# Nanobody mutations at the surface of a bacterial transcriptional regulator

The target is a bacterial DNA-binding transcriptional regulator, or possibly one domain of it. The binder is a 125-residue nanobody (VHH) directed at a mostly helical site. Every structure and binding outcome here is computed rather than measured.

Target sequence: MNNYRTKKLKRLATALLIAKDETQMLNFLRDLCTLEELEELGSRFQVVELLAAGKSYREIAKLAKVSTTTITRISHWLVHGEGGYRAVLSKLKKSKKSAK

Starting nanobody: EVQLVESGGGVVQPGRSLRLSCAASGFSFVISAMHWVRQAPGKGLEWIGNIDLAGEINYNPSLKSLVTISRDDSTNTLYLQMNSLRAEDTAIYYCARELLTFDDDGDVTGIIVYWGKGTLVTVSS

This is the structural model for those sequences.
């Protein structure tokens, strides 16, 4: 198995941790990614959210406008991945509302 | 179909230990926080603890020294180990599944949606 945690990816991860708010993170992501890459990343996380909400694959396909093959792939990582999605979802649950 | 089936309850003497099981089906454990909750006769619900989405185990501070929560993902089974049981631990013990809700303001809230039928534990000399 190839070790994806290369030195260059670790340096990128450290850089991502520097952003102090949503605006700084969005600015960095926009510089780093194409618009197509940003759309794909956003859609992947939307599917993760819908899975965590207990939605069926049929519902998710309608709501997120993705194929069931895509949902299956994302679900595999949610269940069997590195735990990154689950850690983020847990922290989001504990976050306070910022503004009304 | 989501199902939660508790087992392992019964009559036990004070001071003894007991392990409860919750067999889950119809979903994968790792995508939901799982809770243990109990209700003593004539009382309200008392939260015992959970395993959250990150796999962290959290306990009601008043019960932390008496209970241990664990799970086996290969069998989709949640466990509650209870030690040094007392008469006040007599209760119906429930296993419960939490789902996340995402509102328009970006707030994420957990809500317990699925409950088992419960298993009765009676601590009696």
């Amino acid at each position: 198995m190839n070790n994806y945690r290369t030195k260059k990816l670790k340096r990128l991860a450290t850089a991502l941790l520097i952003a102090k708010d949503e605006t700084q993170m969005l600015n960095f992501l926009r510089d780093l990614c194409t618009l197509e890459e940003l759309e794909e990343l956003g859609s992947r996380f939307q599917v993760v959210e819908l899975l965590a909400a207990g939605k069926s694959y049929r519902e998710i396909a309608k709501l997120a406008k993705v194929s069931t093959t895509t949902i299956t792939r994302i679900s595999h990582w949610l269940v069997h991945g590195e735990g990154g999605y689950r850690a983020v979802l847990s922290k989001l649950k504990k976050s306070k509302k910022s503004a009304k | 179909e989501v199902q939660l089936v508790e087992s392992g309850g019964g009559v036990v003497q004070p001071g003894r230990s007991l392990r409860l099981s919750c067999a889950a089906s119809g979903f994968s454990f790792v995508i939901s926080a799982m809770h243990w909750v109990r209700q003593a006769p004539g009382k309200g619900l008392e939260w015992i603890g959970n395993i959250d989405l990150a796999g962290e185990i959290n306990y009601n501070p008043s019960l932390k020294s008496l209970v241990t929560i664990s799970r086996d993902d290969s069998t989709n089974t949640l466990y509650l180990q209870m030690n040094s049981l007392r008469a006040e631990d007599t209760a119906i013990y429930y296993c419960a599944r939490e789902l996340l809700t995402f509102d328009d303001d970006g707030d994420v809230t957990g809500i317990i949606v699925y409950w088992g039928k419960g298993t009765l534990v009676t601590v009696s000399s």

Numbering runs sequentially along each chain, not by an antibody scheme. The site mixes hydrophobic and basic residues. At the start, binder Val30 in CDR1 rests on target Val79 and Arg86, and binder Ile31 on target Leu78. In CDR2, Leu53 meets target Arg86 and Leu89, while Asp52 forms a salt bridge with target Lys94. In CDR3, Glu98 pairs with target Lys93, and binder Leu100, Phe102 and Val108 supply nonpolar packing.

Each design is made from, and compared with, the best one so far, called the template.

## L100W/D107W/V108E/G110H

Binding-wise, the L100W/D107W/V108E/G110H design is predicted to be severely impaired. In the template, binder Leu100 lies against target Leu89 and Lys93, and binder Val108 against target Leu92 and Lys93; the other mutated residues make little or no contact. The design has no reliable pose. Added bulk and charge may disrupt the packing, but the mutations cannot be separated.

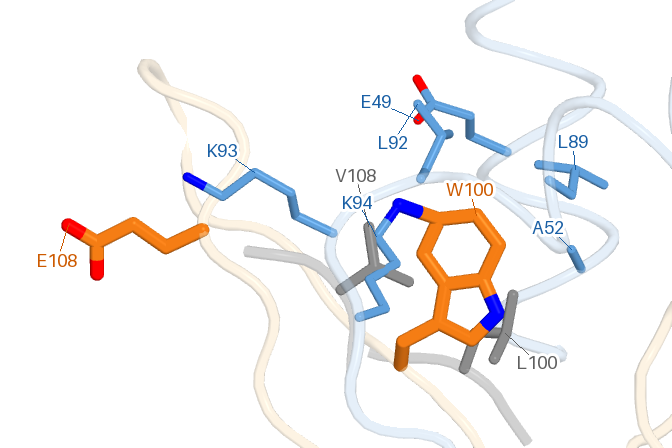
L100W and V108E near target Leu89, Leu92 and Lys93, with old side chains gray, new ones orange and target residues blue. Throughout, dashed lines are the polar contacts of just the one model drawn; the text goes by what most predictions agree on, which may be fewer bonds.

## L100Y

L100Y renders the binder less potent in predicted binding. Leucine's packing against target Leu89 and Lys93 gives way to an uncertain pose, so tyrosine's contacts cannot be read. With these neighbors, the larger ring may be hard to accommodate.

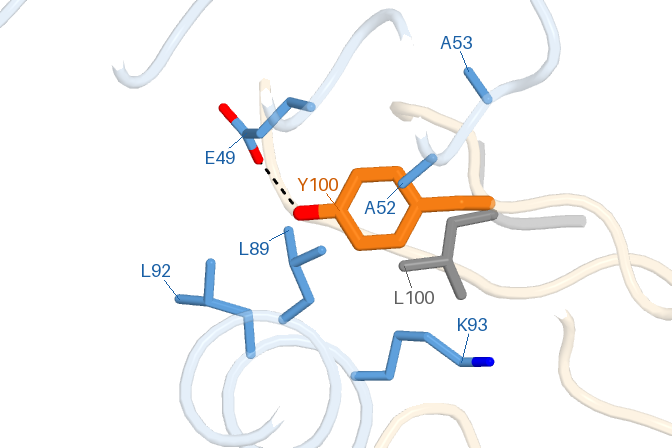
L100Y near target Ala52, Leu89 and Lys93.

## L53Y

Predicted affinity after L53Y is reduced. Like leucine, tyrosine makes a backbone hydrogen bond to target Arg86 and leans on Leu89. In CDR3, Leu99 and Leu100 gain packing against target Ala53 and Ala52, respectively, while binder Phe102 leaves target Leu89. This mixed exchange does not clearly explain the decline.

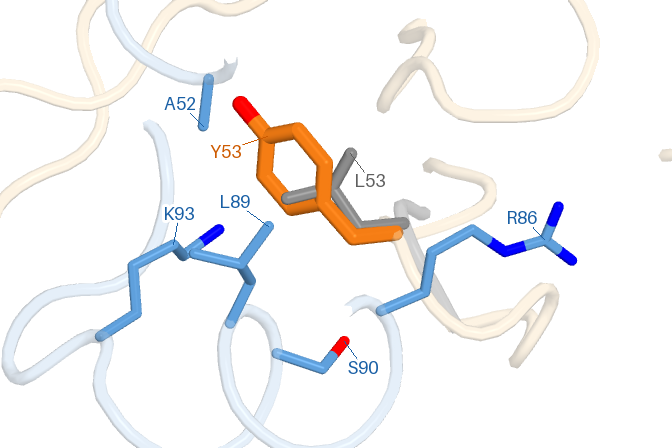
L53Y beside target Arg86, Leu89 and Ser90.

## N58E

With N58E, the binder is expected to bind more tightly, and this design becomes the template. Neither side chain at this CDR2 position holds a lasting target contact. Binder Leu53 gains packing against target Ser90, while binder Leu100 loses it with target Leu89. Extra negative charge may suit the basic site, although no direct contact shows this.

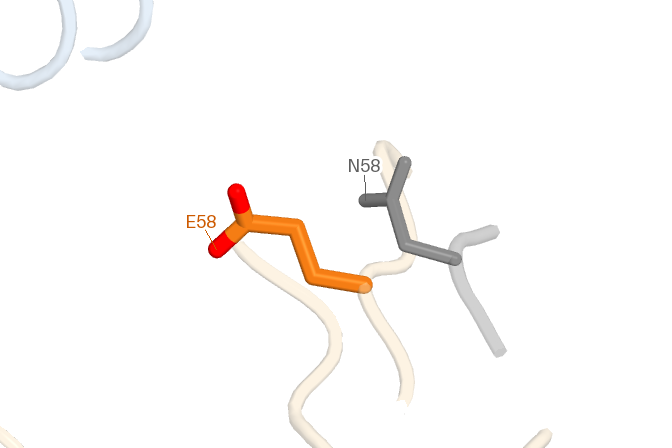
N58E, with no target residue close enough to be drawn.

## F29I

Judged against the template, F29I confers improved predicted binding and is carried forward with N58E. Neither residue at this CDR1 position steadily touches the target. Packing is gained between binder Ser28 and target Val79 and between binder Val30 and target Arg86, as is the salt bridge from binder Asp52 to target Lys94. Binder Leu53 leaves target Ser90. The smaller side chain may act indirectly, by letting CDR1 settle differently.

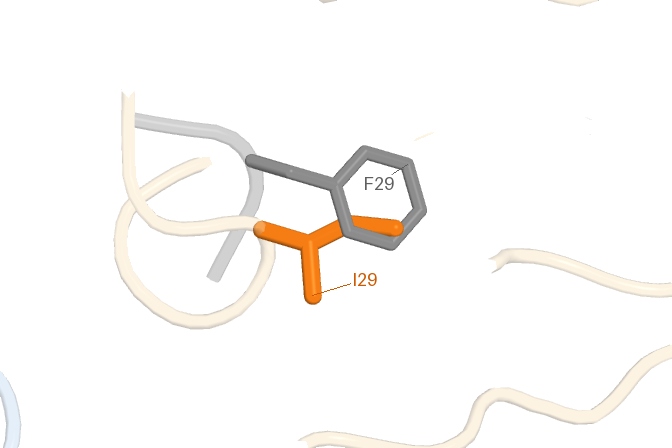
F29I, with no target residue near enough to show.

## E56Y/L100W/F102L/G110E

E56Y/L100W/F102L/G110E is predicted to be highly detrimental to binding. Binder Tyr56 loses glutamate's salt bridge to target Lys94. Binder Trp100 meets target Lys93 and Lys97, giving up leucine's packing against Ala52 and Leu89 and its backbone hydrogen bond with Ala52. Binder Leu102 only grazes target Glu49, and binder Glu110 finds no lasting partner. The pose shifts, and binder Glu98 and Val108 lose their salt bridge and packing, respectively, so the damage appears widespread.

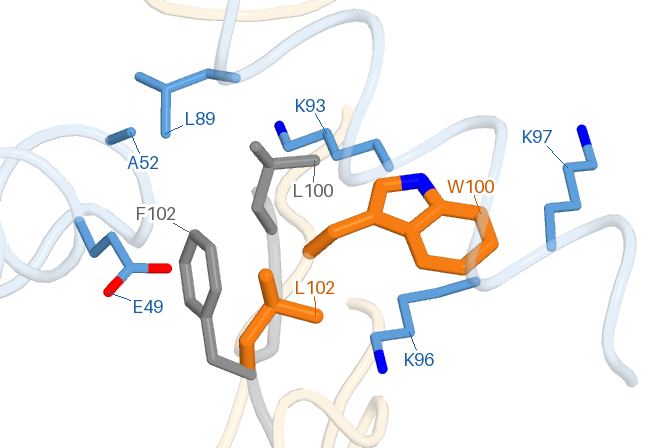
L100W and F102L among target Glu49, Ala52, Leu89, Lys93 and Lys97.

## V30E/L53W/E98I/F102K

In modelled binding, the V30E/L53W/E98I/F102K design is greatly impaired. Charges replace binder Val30, which rests on target Val79 and Arg86, and binder Phe102, which rests on target Glu49 and Leu89. Tryptophan adds bulk beside target Arg86, and isoleucine cannot keep the salt bridge to target Lys93. Any of these could matter, and no dependable pose emerges to distinguish them.

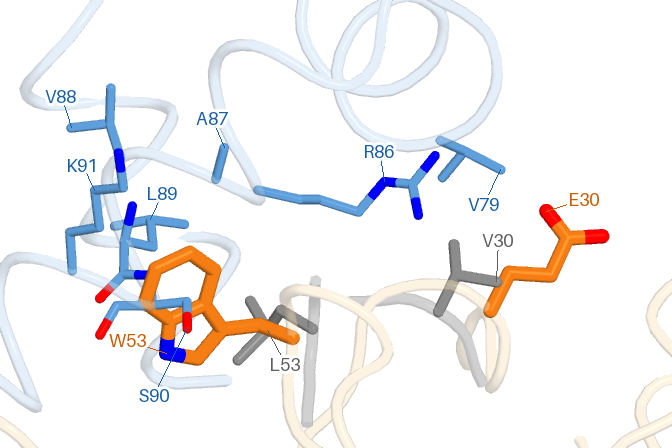
L53W and V30E laid onto the template's pose, near target Val79, Arg86 and Leu89.

## D52K/R97Y/L99I/G110P

D52K/R97Y/L99I/G110P is predicted to render the binder far less potent. In the template, binder Asp52 bonds with target Ser90 and Lys94, and binder Leu99 covers target Ala53 and Gly54; binder Arg97 and Gly110 make only glancing contact. The design cannot be placed with confidence. Repulsion between lysines or a proline constraint on CDR3 is plausible, but neither is isolated.

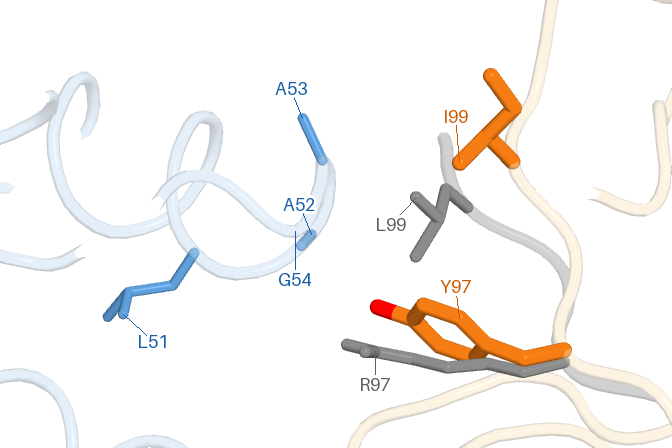
L99I and R97Y laid onto the template's pose, near target Ala53 and Gly54.

## D107Y

Computed affinity after D107Y is essentially unchanged, and the template stays. Binder Asp107 forms a salt bridge with target Lys96, whereas tyrosine only brushes target Lys97 and Lys100. That bridge appears dispensable, perhaps because water competes well for it.

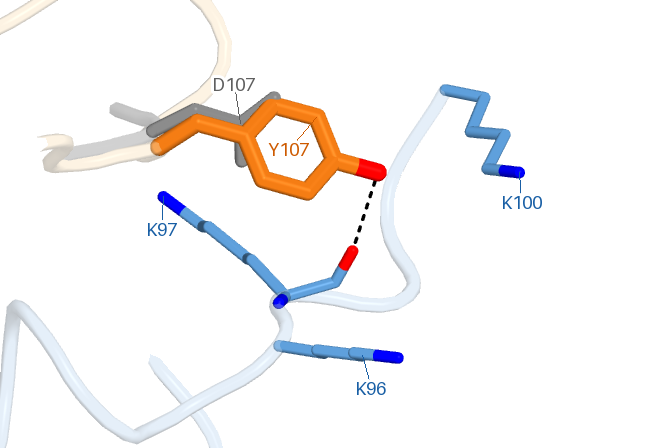
D107Y near target Lys96, Lys97 and Lys100.

## V108A

With V108A, the binder is expected to bind about as tightly, and the mutation is not kept. Valine sits against target Leu92 and Lys93. In a shifted pose, alanine keeps the Leu92 packing and makes main-chain hydrogen bonds with target Leu92 and Lys94, which may offset the lost side-chain surface.

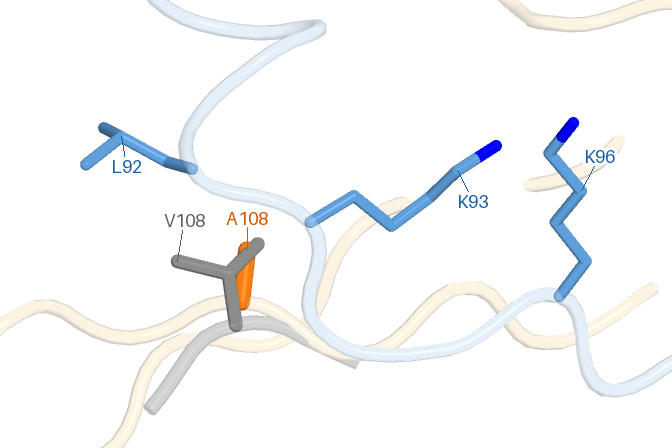
V108A beside target Leu92, Lys93 and Lys96.

## S28N/A54N/V108I/T109D

Against the template, S28N/A54N/V108I/T109D confers diminished predicted binding. Binder Asn28 still meets target Val79, and binder Ile108 still meets target Leu92 and Lys93. Binder Asn54 settles against target Ala87, which alanine only skims, and binder Asp109 adds a salt bridge to target Lys96. These seemingly favorable contacts do not explain the result.

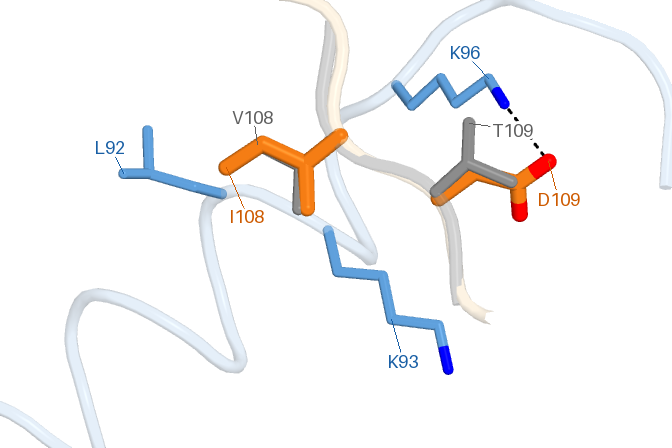
V108I and T109D near target Leu92, Lys93 and Lys96.

## D52L

D52L is expected to be detrimental to binding. Aspartate's hydrogen bond to target Ser90 and salt bridge with Lys94 disappear, and leucine scarcely reaches target Ser90 and Lys93. The pose moves, giving binder Leu53 and Ala54 backbone hydrogen bonds to target Ser90, but these apparently do not make up for the carboxylate.

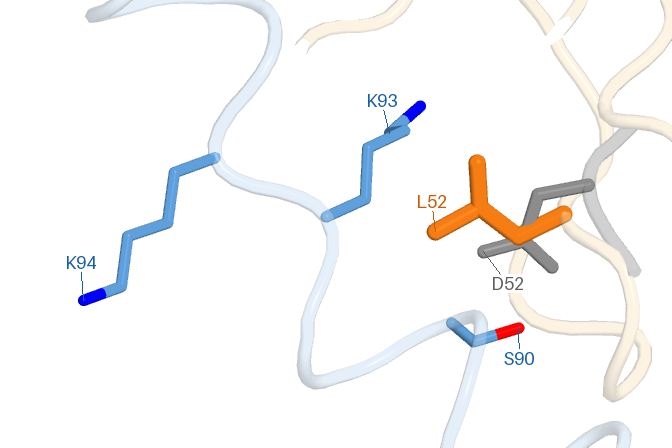
D52L near target Ser90, Lys93 and Lys94.

## E98L

Binding-wise, the E98L design is computed to be severely impaired. Leucine cannot reproduce glutamate's salt bridge with target Lys93, and no trustworthy pose remains. Because the mutation comes alone, it suggests that this CDR3 carboxylate anchors the interface.

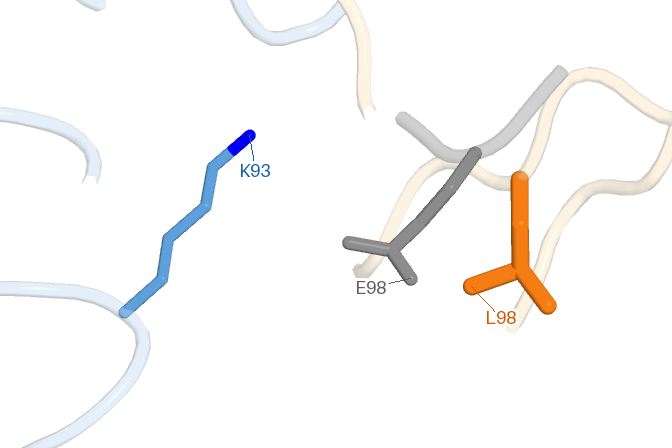
E98L beside target Lys93.

## S28Y

S28Y leaves the binder about equally potent in predicted binding and is not carried forward. Serine and tyrosine both rest against target Val79, so the ring seems to add little at this CDR1 position.

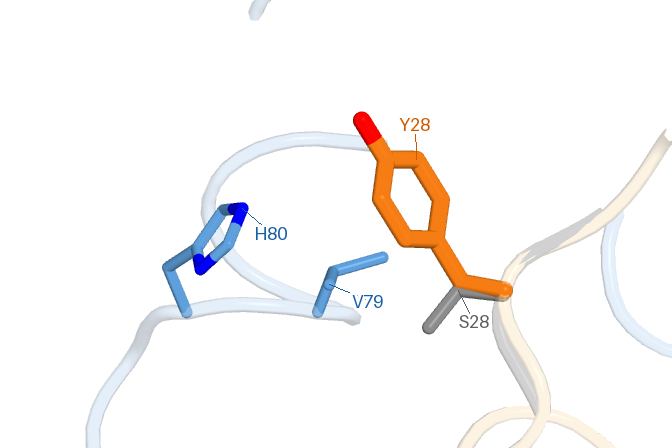
S28Y near target Val79 and His80.

## D52W

Modelled affinity after D52W is reduced. Tryptophan spreads across target Ser90, Lys93 and Lys94 but loses aspartate's hydrogen bond and salt bridge. Binder Leu53 and Ala54 gain backbone hydrogen bonds to target Ser90, and binder Val108 reaches target Lys96. Together with D52L, this suggests that a small acidic residue suits the polar patch better than hydrophobic bulk.

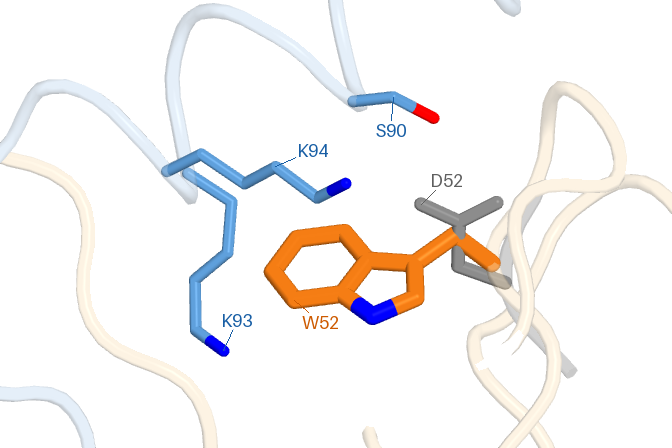
D52W beside target Ser90, Lys93 and Lys94.

## I29L/F102Y/D105N/D107V

With I29L/F102Y/D105N/D107V, the binder is expected to bind less tightly. Binder Tyr102 hydrogen-bonds to target Glu49, replacing phenylalanine's packing against Glu49 and Leu89. Binder Val107 touches target Lys96 without aspartate's salt bridge, and binder positions 29 and 105 still lack stable contacts. The pose shifts, and no single mutation can be assigned the loss.

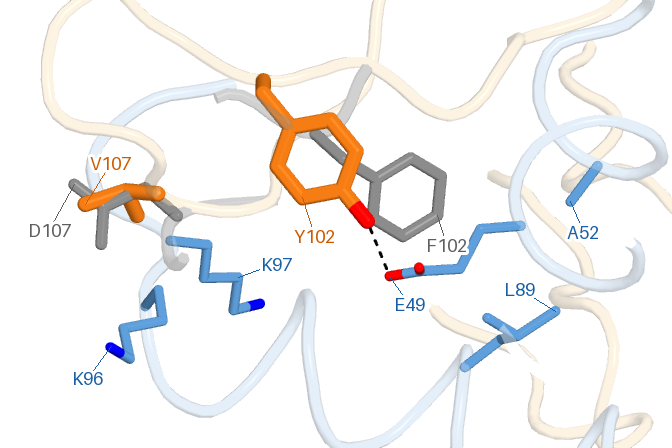
F102Y and D107V near target Glu49, Leu89 and Lys96.

## A33P/L100Y/D107Y/T109G

Judged against the template, A33P/L100Y/D107Y/T109G confers improved predicted binding, and all four mutations are kept. Binder Pro33 gains packing against target Lys93. Binder Tyr100 retains leucine's main-chain hydrogen bond with target Ala52 and its packing against Ala52 and Leu89; it leaves Lys93 but adds a hydrogen bond to the Leu89 backbone. Binder Tyr107 trades a salt bridge for packing across target Leu92, Lys93 and Lys96, while binder position 109 still has no stable contact.

Binder Asp52 loses its bridge to target Lys94, and binder Phe102 and Val108 leave target Leu89 and Leu92, respectively. Alone, L100Y is unfavorable on the starting sequence and D107Y is neutral, so the gain appears to depend on context. Proline and glycine may reshape the loops to accommodate the rings.

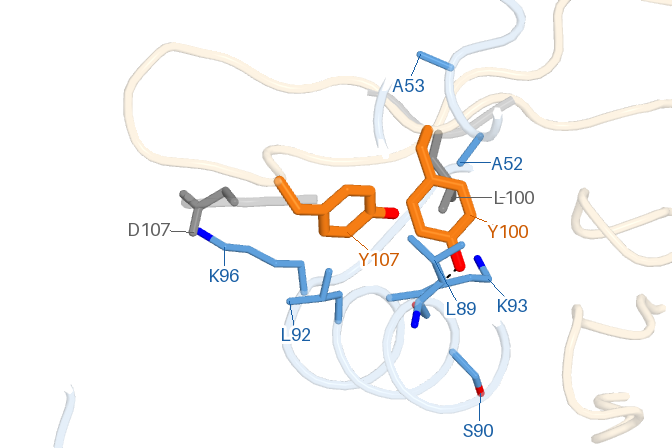
L100Y and D107Y among target Ala52, Leu89, Leu92, Lys93 and Lys96.

## Y107I

Relative to the new template, Y107I is predicted to be detrimental to binding. Isoleucine meets target Glu49 and Lys93 but gives up Leu92 and Lys96. Binder Pro33 also leaves target Lys93, although binder Phe102 gains target Ala53. In this context, a broad ring seems to cover the target's leucine and lysine side chains better than a short, branched group.

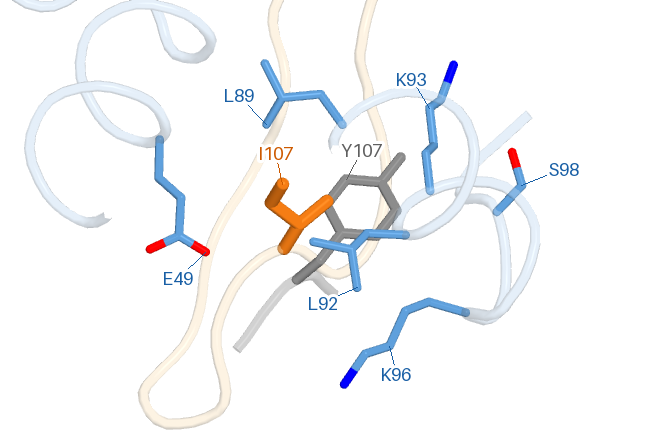
Y107I near target Glu49, Leu92, Lys93 and Lys96.

## F29I/A33P/N58E/L100Y/D107Y/T109G

The best design overall carries F29I/A33P/N58E/L100Y/D107Y/T109G. It is predicted to bind far better than the starting nanobody, with a confidently modelled interface.

Final nanobody: EVQLVESGGGVVQPGRSLRLSCAASGFSIVISPMHWVRQAPGKGLEWIGNIDLAGEIEYNPSLKSLVTISRDDSTNTLYLQMNSLRAEDTAIYYCARELYTFDDDGYVGGIIVYWGKGTLVTVSS

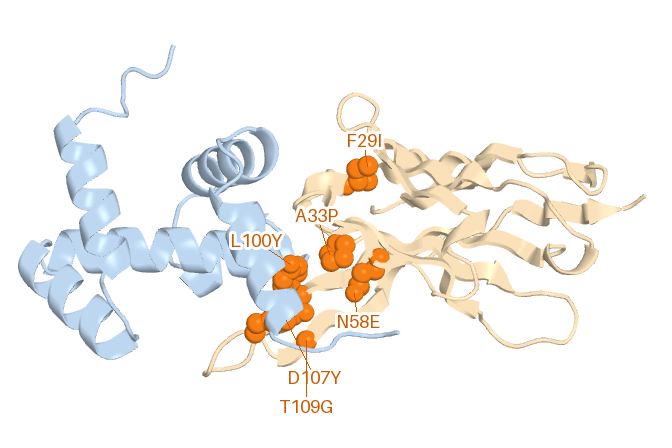
The whole final complex, with the target pale blue, the binder pale orange and side chains that differ from the start as orange spheres.

## What this target wants from a binder

The predictions favor acidic residues facing the target's lysine-rich helix. Binder Glu98, paired with target Lys93, has the strongest support. Binder Asp52 hydrogen-bonds to target Ser90, and binder Glu56 pairs with target Lys94. Binder Glu58 and Ile29 help without steady contact.

Around these charges, the models favor close packing. Aliphatic binder residues 30, 31, 53 and 99 cover target Leu78, Val79, Arg86, Leu89 and Ala53, while binder Phe102 rests on target Glu49. Tyrosines at binder positions 100 and 107 suit the surface around target Leu89 and Leu92 when introduced with binder Pro33 and Gly109.

The predictions argue against removing the carboxylate at binder position 98, placing large hydrophobic residues at 52, putting tyrosine at 53, or exchanging the packed Tyr107 for isoleucine. Tryptophan at 100 and charges at 30, 102 or 108 also warrant caution, although they appear only in combination with other mutations.